Mutating a nanobody against a Sorangium cellulosum DUF7716 protein

The target is a DUF7716 domain-containing protein from Sorangium cellulosum.

Target sequence: MAKLLDLITNIDQLDREDVICAKPEWHPDSEARVFRLTEDCRVPDEATSLGYKYFLEVDIIRQVLEEFRSRPDASINEKCERIIHYATYDA

Starting nanobody (VHH) binder: QVQLQESGGGLVQAGGSLKLSCTASGLTFSRLRAGWFRQIARKKREFVASIKGRTGFTNYLDSVKGRFIISRDDAKNTLYLQMNSLKPEDTAVYYCAARVKRGLLADIEDVDYWGQGTQVTVSS

Modelled complex:
């Protein structure tokens, strides 16, 4: 099973058109998985039936992580927590 | 009081183009996910396109990809839908839609605010 932290660590290996969904409550060890949105841009029923909720699009995560270009010493945990905060509070 | 006001609809021949506009008061498009839905006669409103606030990330219904372009003018707080290569099956009432709560904008239930709609008619 993949964790949010693992997917974010490897974000560059993921397709920009895909979405990450994760089981709440969200934290770095939350179970998470990559899905392709449906033709009409909904989360697939497979994801919701398993308890995954929309987290963020891969491309959005990459854009938020650009904030850390000015902070090259930031840990992966710090980056993950920033992404979780973005997903939770401020889209 | 939130208001969304669409304009730019009309009659156009197949293959033609139209540009829809939606001006908002009471909310700021650059801070939320907004988009367009359409209602083809006797059907439920369906998602067409969305744009997400700060990132500008866009999503499109597969059948309009490459023909429709969603965009935004933040200075005017206005959302646009450029519709090219129009087909008779694009005939619908087009609705501006905004989602203030976090999440995707893809289903009717996702929408917090609707405009009143603008008719687009594509003749064969």
């Amino acid at each position: 099973m993949a964790k949010l932290l693992d997917l974010i660590t490897n974000i560059d290996q993921l397709d920009r058109e895909d979405v990450i969904c994760a089981k709440p409550e969200w934290h770095p060890d939350s179970e998470a998985r990559v899905f392709r949105l449906t033709e009409d841009c909904r989360v697939p029923d497979e994801a919701t039936s398993l308890g995954y909720k929309y987290f963020l699009e891969v491309d959005i995560i990459r854009q938020v992580l650009e904030e850390f270009r000015s902070r090259p010493d930031a840990s992966i945990n710090e980056k993950c927590e920033r992404i979780i905060h973005y997903a939770t509070y401020d889209a | 009081q939130v208001q969304l006001q669409e304009s730019g609809g009309g009659l156009v021949q197949a293959g033609g183009s139209l540009k829809l506009s939606c001006t908002a008061s009471g909310l700021t498009f650059s801070r939320l996910r907004a988009g367009w839905f359409r209602q083809i006669a006797r059907k439920k409103r369906e998602f067409v396109a969305s744009i997400k606030g700060r990132t500008g990330f866009t999503n499109y219904l597969d059948s309009v990809k490459g023909r429709f372009i969603i965009s935004r003018d933040d200075a005017k707080n206005t959302l646009y839908l450029q519709m090219n290569s129009l087909k008779p099956e694009d005939t619908a009432v087009y609705y501006c839609a905004a989602r203030v709560k976090r999440g995707l904008l893809a289903d009717i239930e996702d929408v917090d605010y609707w405009g009143q709609g603008t008719q687009v008619t594509v003749s064969s």

All structures and mutation effects described here are computed predictions, not experimental measurements.

1. Q: Is the binder mutant G103L/L104I predicted to improve on the template, meaning the best design so far (here the starting nanobody)? A: No, it is a large step backward. In the template's CDR3, G103 grazes target Y54 and L104 packs against it. The mutant has no reliable pose, so its contacts are unknown. The loop may need glycine's flexibility, leucine's shape, or both.

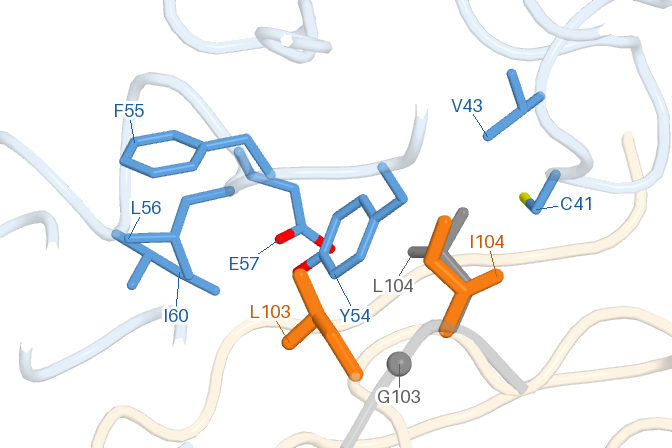
G103L and L104I overlaid on the template's pose near target Y54 and L56, with old side chains gray, new ones orange and target residues blue. Throughout, dashed lines are the polar contacts of just the one model drawn; some don't hold up in repeat predictions, and the text doesn't count them.

2. Q: Is F57L/G103L worth synthesizing for tighter binding? A: No, it is predicted to bind far worse. Binder F57 in CDR2 lays its ring against target E57, D59 and I60, while binder G103 brushes target Y54. The mutant cannot be placed with confidence. G103L is common to both losses so far, which makes it suspect without proving it responsible.

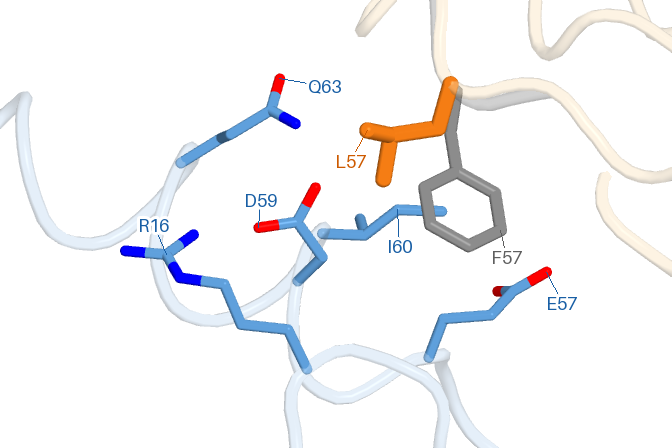
F57L overlaid on the template's pose beside target E57, D59 and I60.

3. Q: Imagine a binder that differs from the template only by T55L and R102S. How would its affinity compare? A: Its predicted affinity is lower. Binder T55 in CDR2 lightly touches target I60, Q63 and Y86. Binder R102 in CDR3 lies against target W26, Y54, A87 and T88 and hydrogen-bonds to the target backbone. Serine lacks that reach, but with no dependable pose, neither mutation can be singled out.

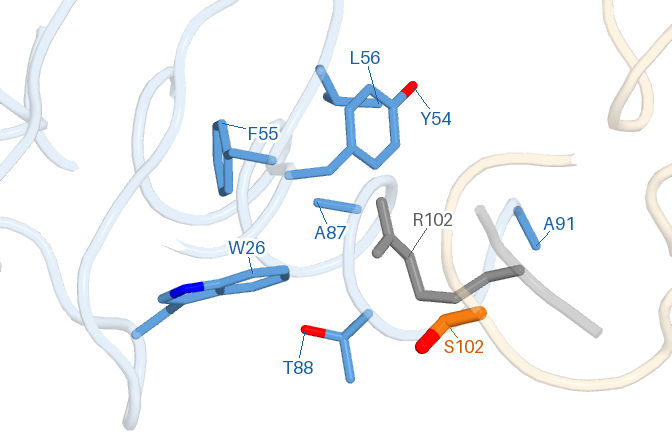
R102S with target W26, Y54, A87 and T88.

4. Q: Is R102A/I108E an improvement over the template? A: Yes, a predicted improvement, and it becomes the template. Binder A102 gives up arginine's hydrogen bonds and only skims target residues A87 to A91, while binder L104 gains packing against target L37. Position 108 in CDR3 has no lasting contact before or after. The arginine is dispensable here despite its many contacts; removing it may let the loop settle differently, though I108E could also contribute.

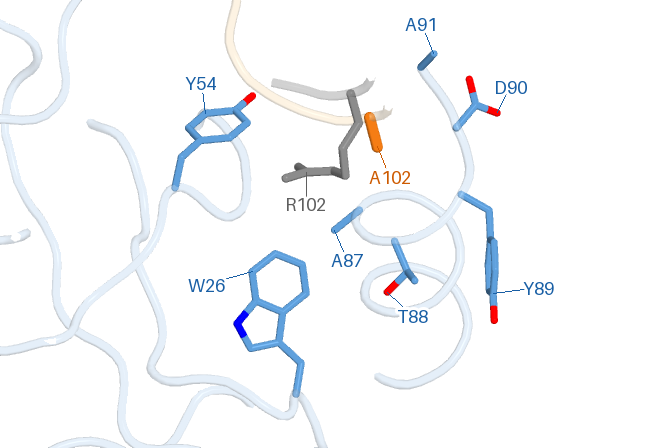
R102A with target W26, Y54 and A87 through A91.

5. Q: Would L32Q/K52I be worth making if the goal is tighter binding? A: No, it is expected to bind much worse. Binder K52 in CDR2 packs against target I60, Y86 and A91 and hydrogen-bonds to the backbone of target D90 and A91. Binder L32 in CDR1 only grazes target A91. No trustworthy pose emerges. Isoleucine's side chain cannot donate hydrogen bonds, making K52I the likelier cause.

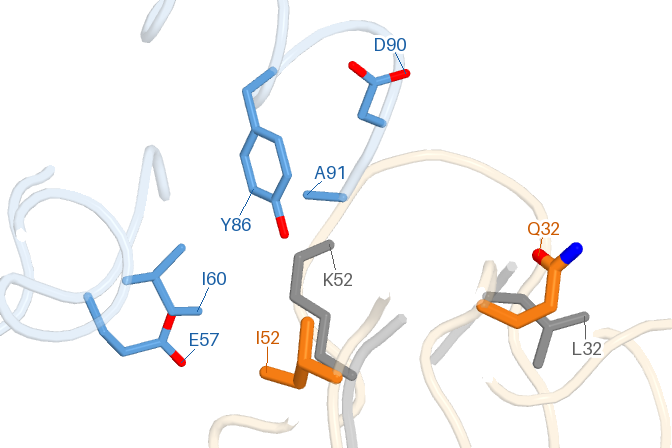
K52I and L32Q with target I60, Y86, D90 and A91.

6. Q: Suppose only G53I and D107Y are changed. How does affinity compare with the template's? A: It is predicted to be lower. In CDR3, Y107 still rests against target R42, but a neutral ring cannot keep aspartate's salt bridge. In CDR2, I53 loses glycine's faint contact with target A91. Binder R31 and R54 gain salt bridges to target D90, apparently too little to compensate.

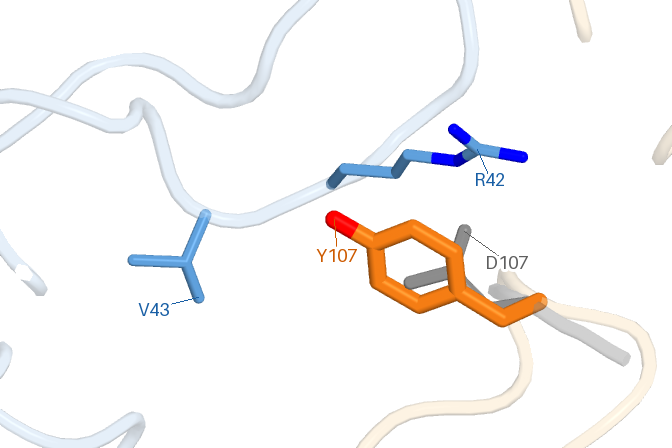
D107Y beside target R42 and V43.

7. Q: Does L32S/A34S improve on the template? A: Yes, the predicted gain is large, and both CDR1 mutations enter the template. Binder S32 grazes target A91 as leucine did, and binder position 34 has no steady contact either way, so their own contacts do not explain the result. Binder R54 regains a salt bridge to target D90, and binder G53 now shares a backbone hydrogen bond with target A91. The serines may act indirectly by helping CDR2 settle.

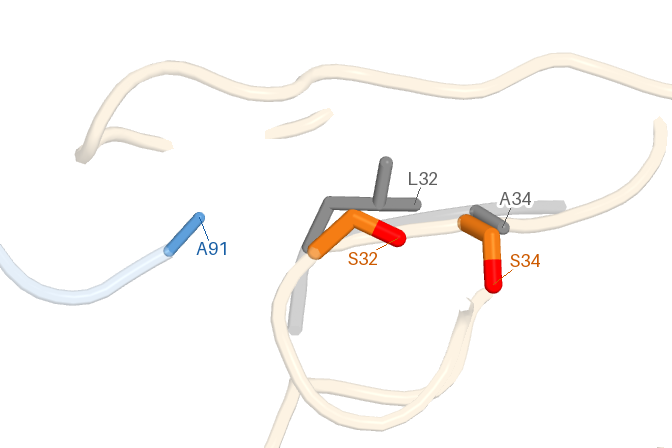
L32S and A34S with target A91.

8. Q: Is R31F/F57E worth synthesizing for a tighter complex? A: No, modelled binding is far worse, with no reliable pose. Binder R31 in CDR1 only brushes target A91, whereas binder F57 covers target E57, D59 and I60. Glutamate would remove the ring and bring negative charge beside acidic residues. That is a plausible penalty, although R31F may add to it.

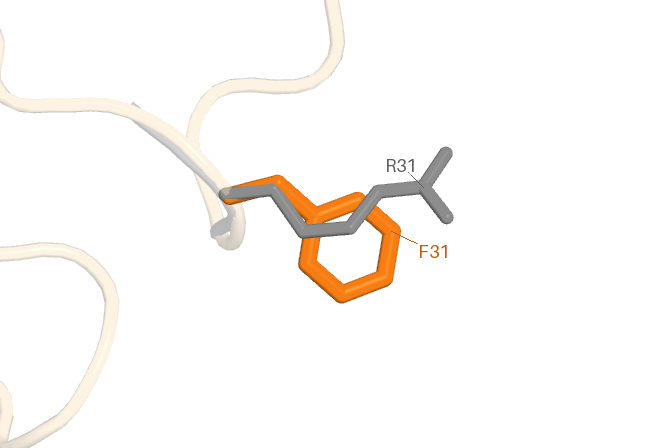
R31F overlaid on the template's pose, with no target residue near enough to draw.

9. Q: Picture the template with just S32N and G53L. How would its affinity compare? A: Much lower, by prediction. Binder S32 lightly touches target A91, and binder G53 bonds to that residue backbone to backbone. The mutant's placement is uncertain, but such a close approach of main chains may leave no room for leucine.

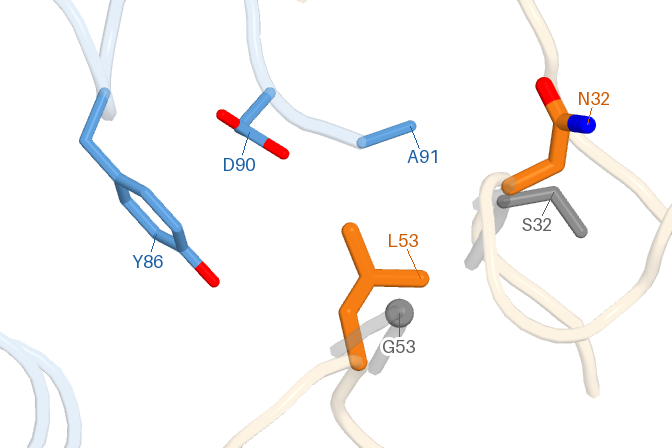
G53L and S32N overlaid on the template's pose near target Y86, D90 and A91.

10. Q: Is K52R/G53S an improvement over the template? A: No, it is a large predicted setback. Binder R52 keeps packing against target I60 and Y86, hydrogen-bonds to target Y54 and Y86, and forms a salt bridge with target D90, to which binder S53 also hydrogen-bonds. However, the template's bonds to the backbone of target D90 and A91 are gone, and binder K44 comes near the like-charged target R42. New polar contacts seem a poor exchange for that hold on the backbone.

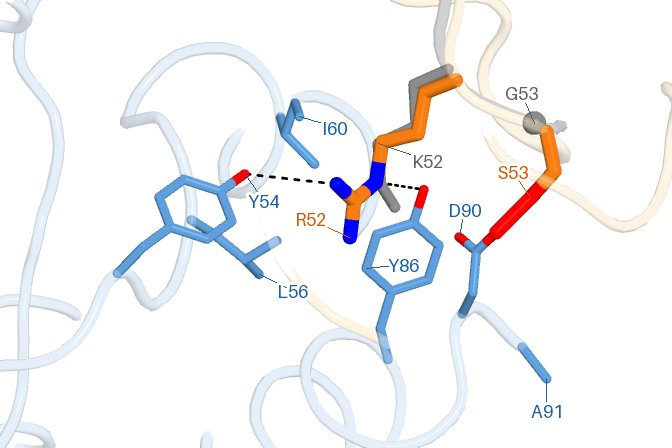
K52R and G53S with target Y54, Y86, D90 and A91.

11. Q: For tighter binding, is R54Y/L104I worth making? A: No, it is predicted to bind far worse. Binder R54 in CDR2 pairs with target D90, albeit near the positive target R82, and binder L104 packs against target L37, R42 and Y54. Neither replacement holds a steady contact, and binder D107 stops packing against target R42. Isoleucine branches closer to the backbone than leucine and may unseat CDR3, though the lost salt bridge could matter too.

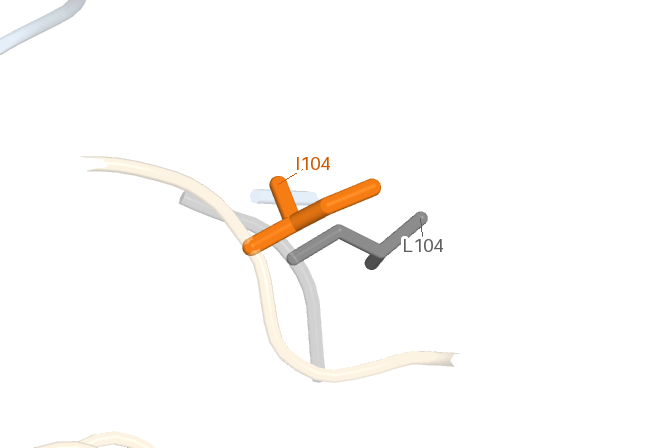
L104I with the template overlaid on the mutant's pose and no target residue near enough to draw.

12. Q: Imagine changing only S32L and F57L. What happens to affinity? A: It is computed to fall below the template's. Binder L32 still grazes target A91, and binder L57 meets target E57, D59 and I60 as the ring did. Binder K52 trades its packing against target A91 for a salt bridge with target D90, and binder R54 is no longer near target R82. The loss could reflect undoing the earlier L32S, leucine's smaller surface at 57, or both.

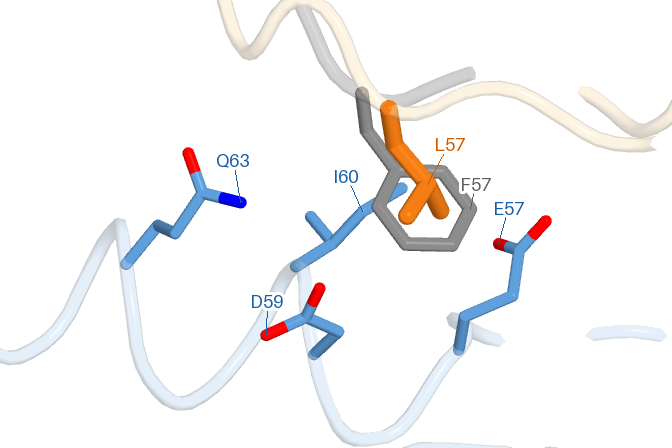
F57L against target E57, D59, I60 and Q63.

13. Q: Does G53S/T55S improve on the template? A: No, it is predicted to be a long step backward. Binder S53 loses glycine's backbone bond to target A91 and merely brushes target D90. Binder S55, lacking threonine's methyl, goes from packing against target Q63 to skimming it and I60. Binder K52 also loses its backbone bonds and its packing against target A91, suggesting that even small changes here loosen CDR2.

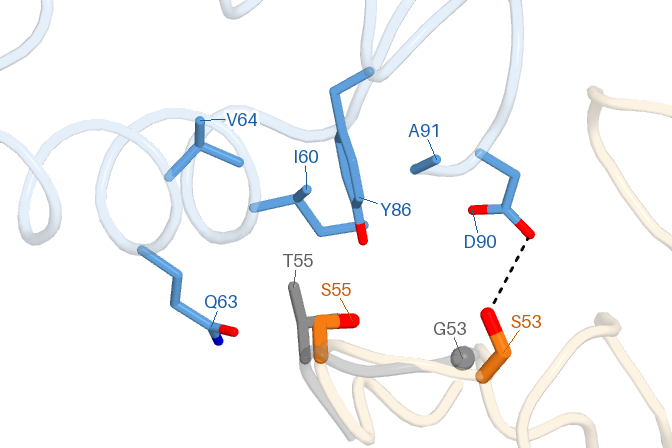
T55S and G53S with target I60, Q63, D90 and A91.

14. Q: Is T55I/L104Y worth synthesizing to strengthen binding? A: No, expected binding is much weaker. Binder T55 rests against target Q63, and binder L104 fits among target L37, R42 and Y54. No convincing pose is found. Tyrosine may be too large for the leucine's site, and isoleucine removes a polar group from position 55.

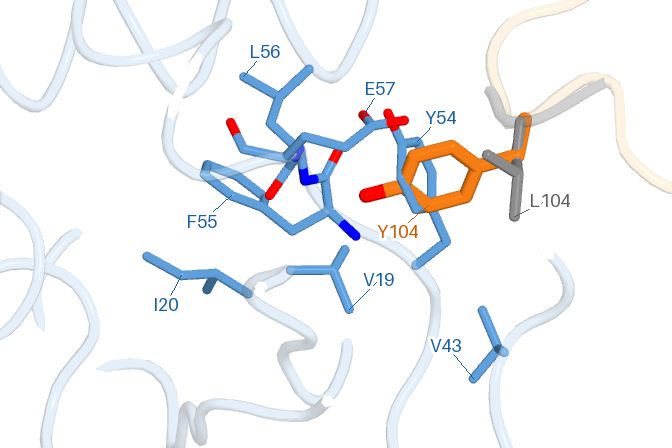
L104Y overlaid on the template's pose near target V43, Y54 and L56.

15. Q: Consider a version differing only by K52R and L104I. How does its affinity compare? A: Predicted affinity is far lower than the template's, and the pose is unresolved. Both mutations preserve chemical class but alter shape, one where binder K52 meets the backbone of target D90 and A91, the other where binder L104 meets target L37 and Y54. Matching charge and hydrophobicity appears insufficient at one or both sites.

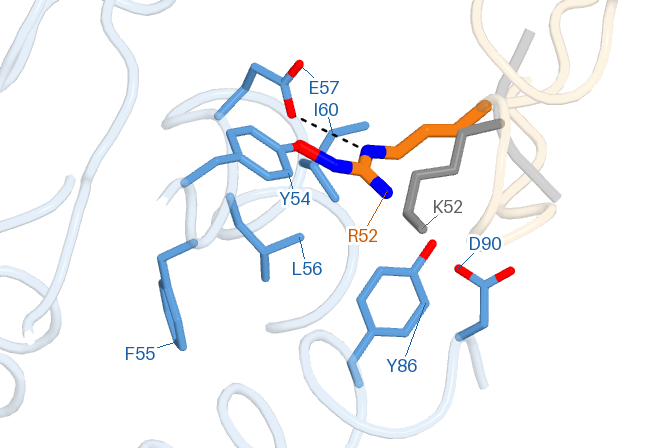
K52R with target Y54, I60, Y86 and D90.

16. Q: Is K52L/A106L an improvement over the template? A: No, it is a large step back in predicted binding. Leucine cannot reproduce the hydrogen bonds of binder K52's amine, and it may crowd target R42, against which the small A106 of CDR3 packs. Both ideas are inferences, since the mutant has no dependable placement.

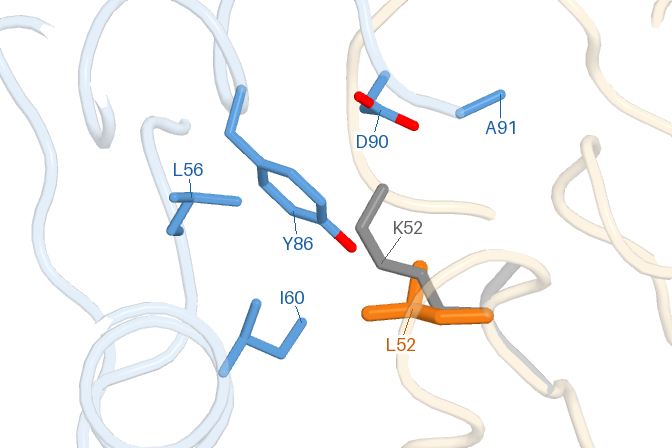
K52L overlaid on the template's pose near target I60, Y86, D90 and A91.

17. Q: Would K52A/G103Y be worth making for tighter binding? A: No, it is modelled to bind far worse and finds no reliable pose. Alanine removes both the amine of binder K52 and the chain that lies against target I60 and Y86. Tyrosine adds a large ring where binder G103 just touches target Y54. Either could account for the loss.

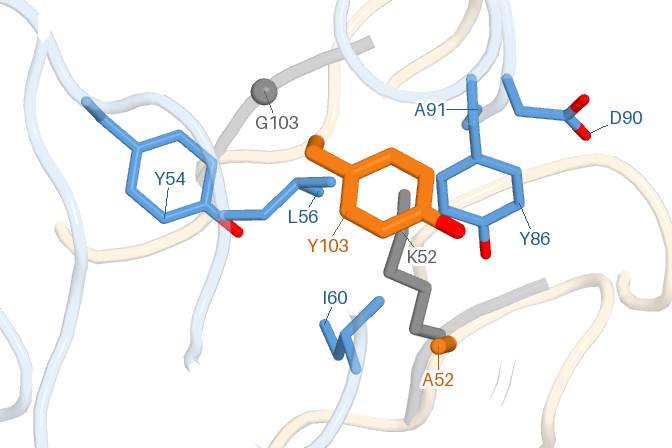
K52A and G103Y overlaid on the template's pose near target Y54, I60 and Y86.

18. Q: Imagine the template with only T55D and F57Y added. How would its affinity compare? A: Predicted affinity is higher, and this mutant becomes the template. Binder D55 exchanges threonine's contact with target Q63 for packing against target I60 and a hydrogen bond to target Y86, whose hydroxyl suits a carboxylate partner. Binder Y57 keeps the ring against target E57, D59 and I60. The new bond plausibly helps, but the two mutations are not tested separately.

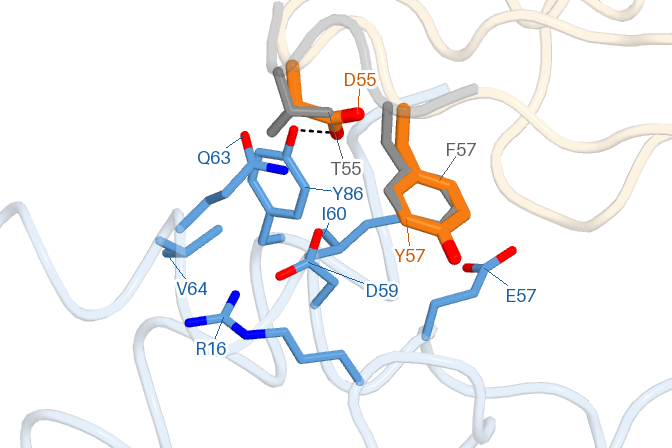
F57Y and T55D with target E57, D59, I60, Q63 and Y86.

The best design overall carries L32S, A34S, T55D, F57Y, R102A and I108E. It is predicted to bind far better than the starting nanobody, with a confidently modelled interface.

Final sequence: QVQLQESGGGLVQAGGSLKLSCTASGLTFSRSRSGWFRQIARKKREFVASIKGRDGYTNYLDSVKGRFIISRDDAKNTLYLQMNSLKPEDTAVYYCAARVKAGLLADEEDVDYWGQGTQVTVSS

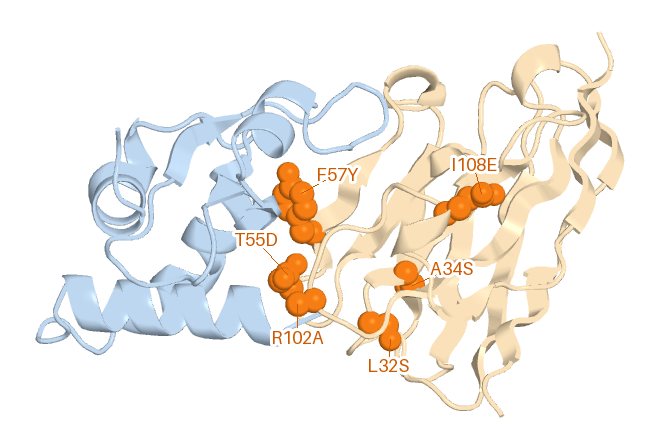
The final complex, with the target pale blue, the binder pale orange and side chains that differ from the start as orange spheres.

The predictions favor a binder whose CDR2 holds the end of the target chain at D90 and A91 through backbone hydrogen bonds, using lysine at 52 and glycine at 53. Beside them, they favor aspartate at 55 facing target Y86, together with an aromatic ring at 57 over target E57, D59 and I60. In CDR3, they favor glycine at 103, leucine at 104 against target L37 and Y54, and a small A106 and acidic D107 at target R42. The binder pairs S32/S34 and A102/E108 are favored despite little direct contact.

The rest of the modelled interface is never mutated: binder R33 bonds to target Y54 and E57, and framework residues F47, N59, L61 and D62 meet the target loop from E39 to C41.

The predictions argue against replacing binder K52 or L104, even conservatively, adding side chains at 53 or 103, and removing the ring at 57 or the charge at 107. Because every mutant carries two mutations, these preferences for individual positions remain inferences.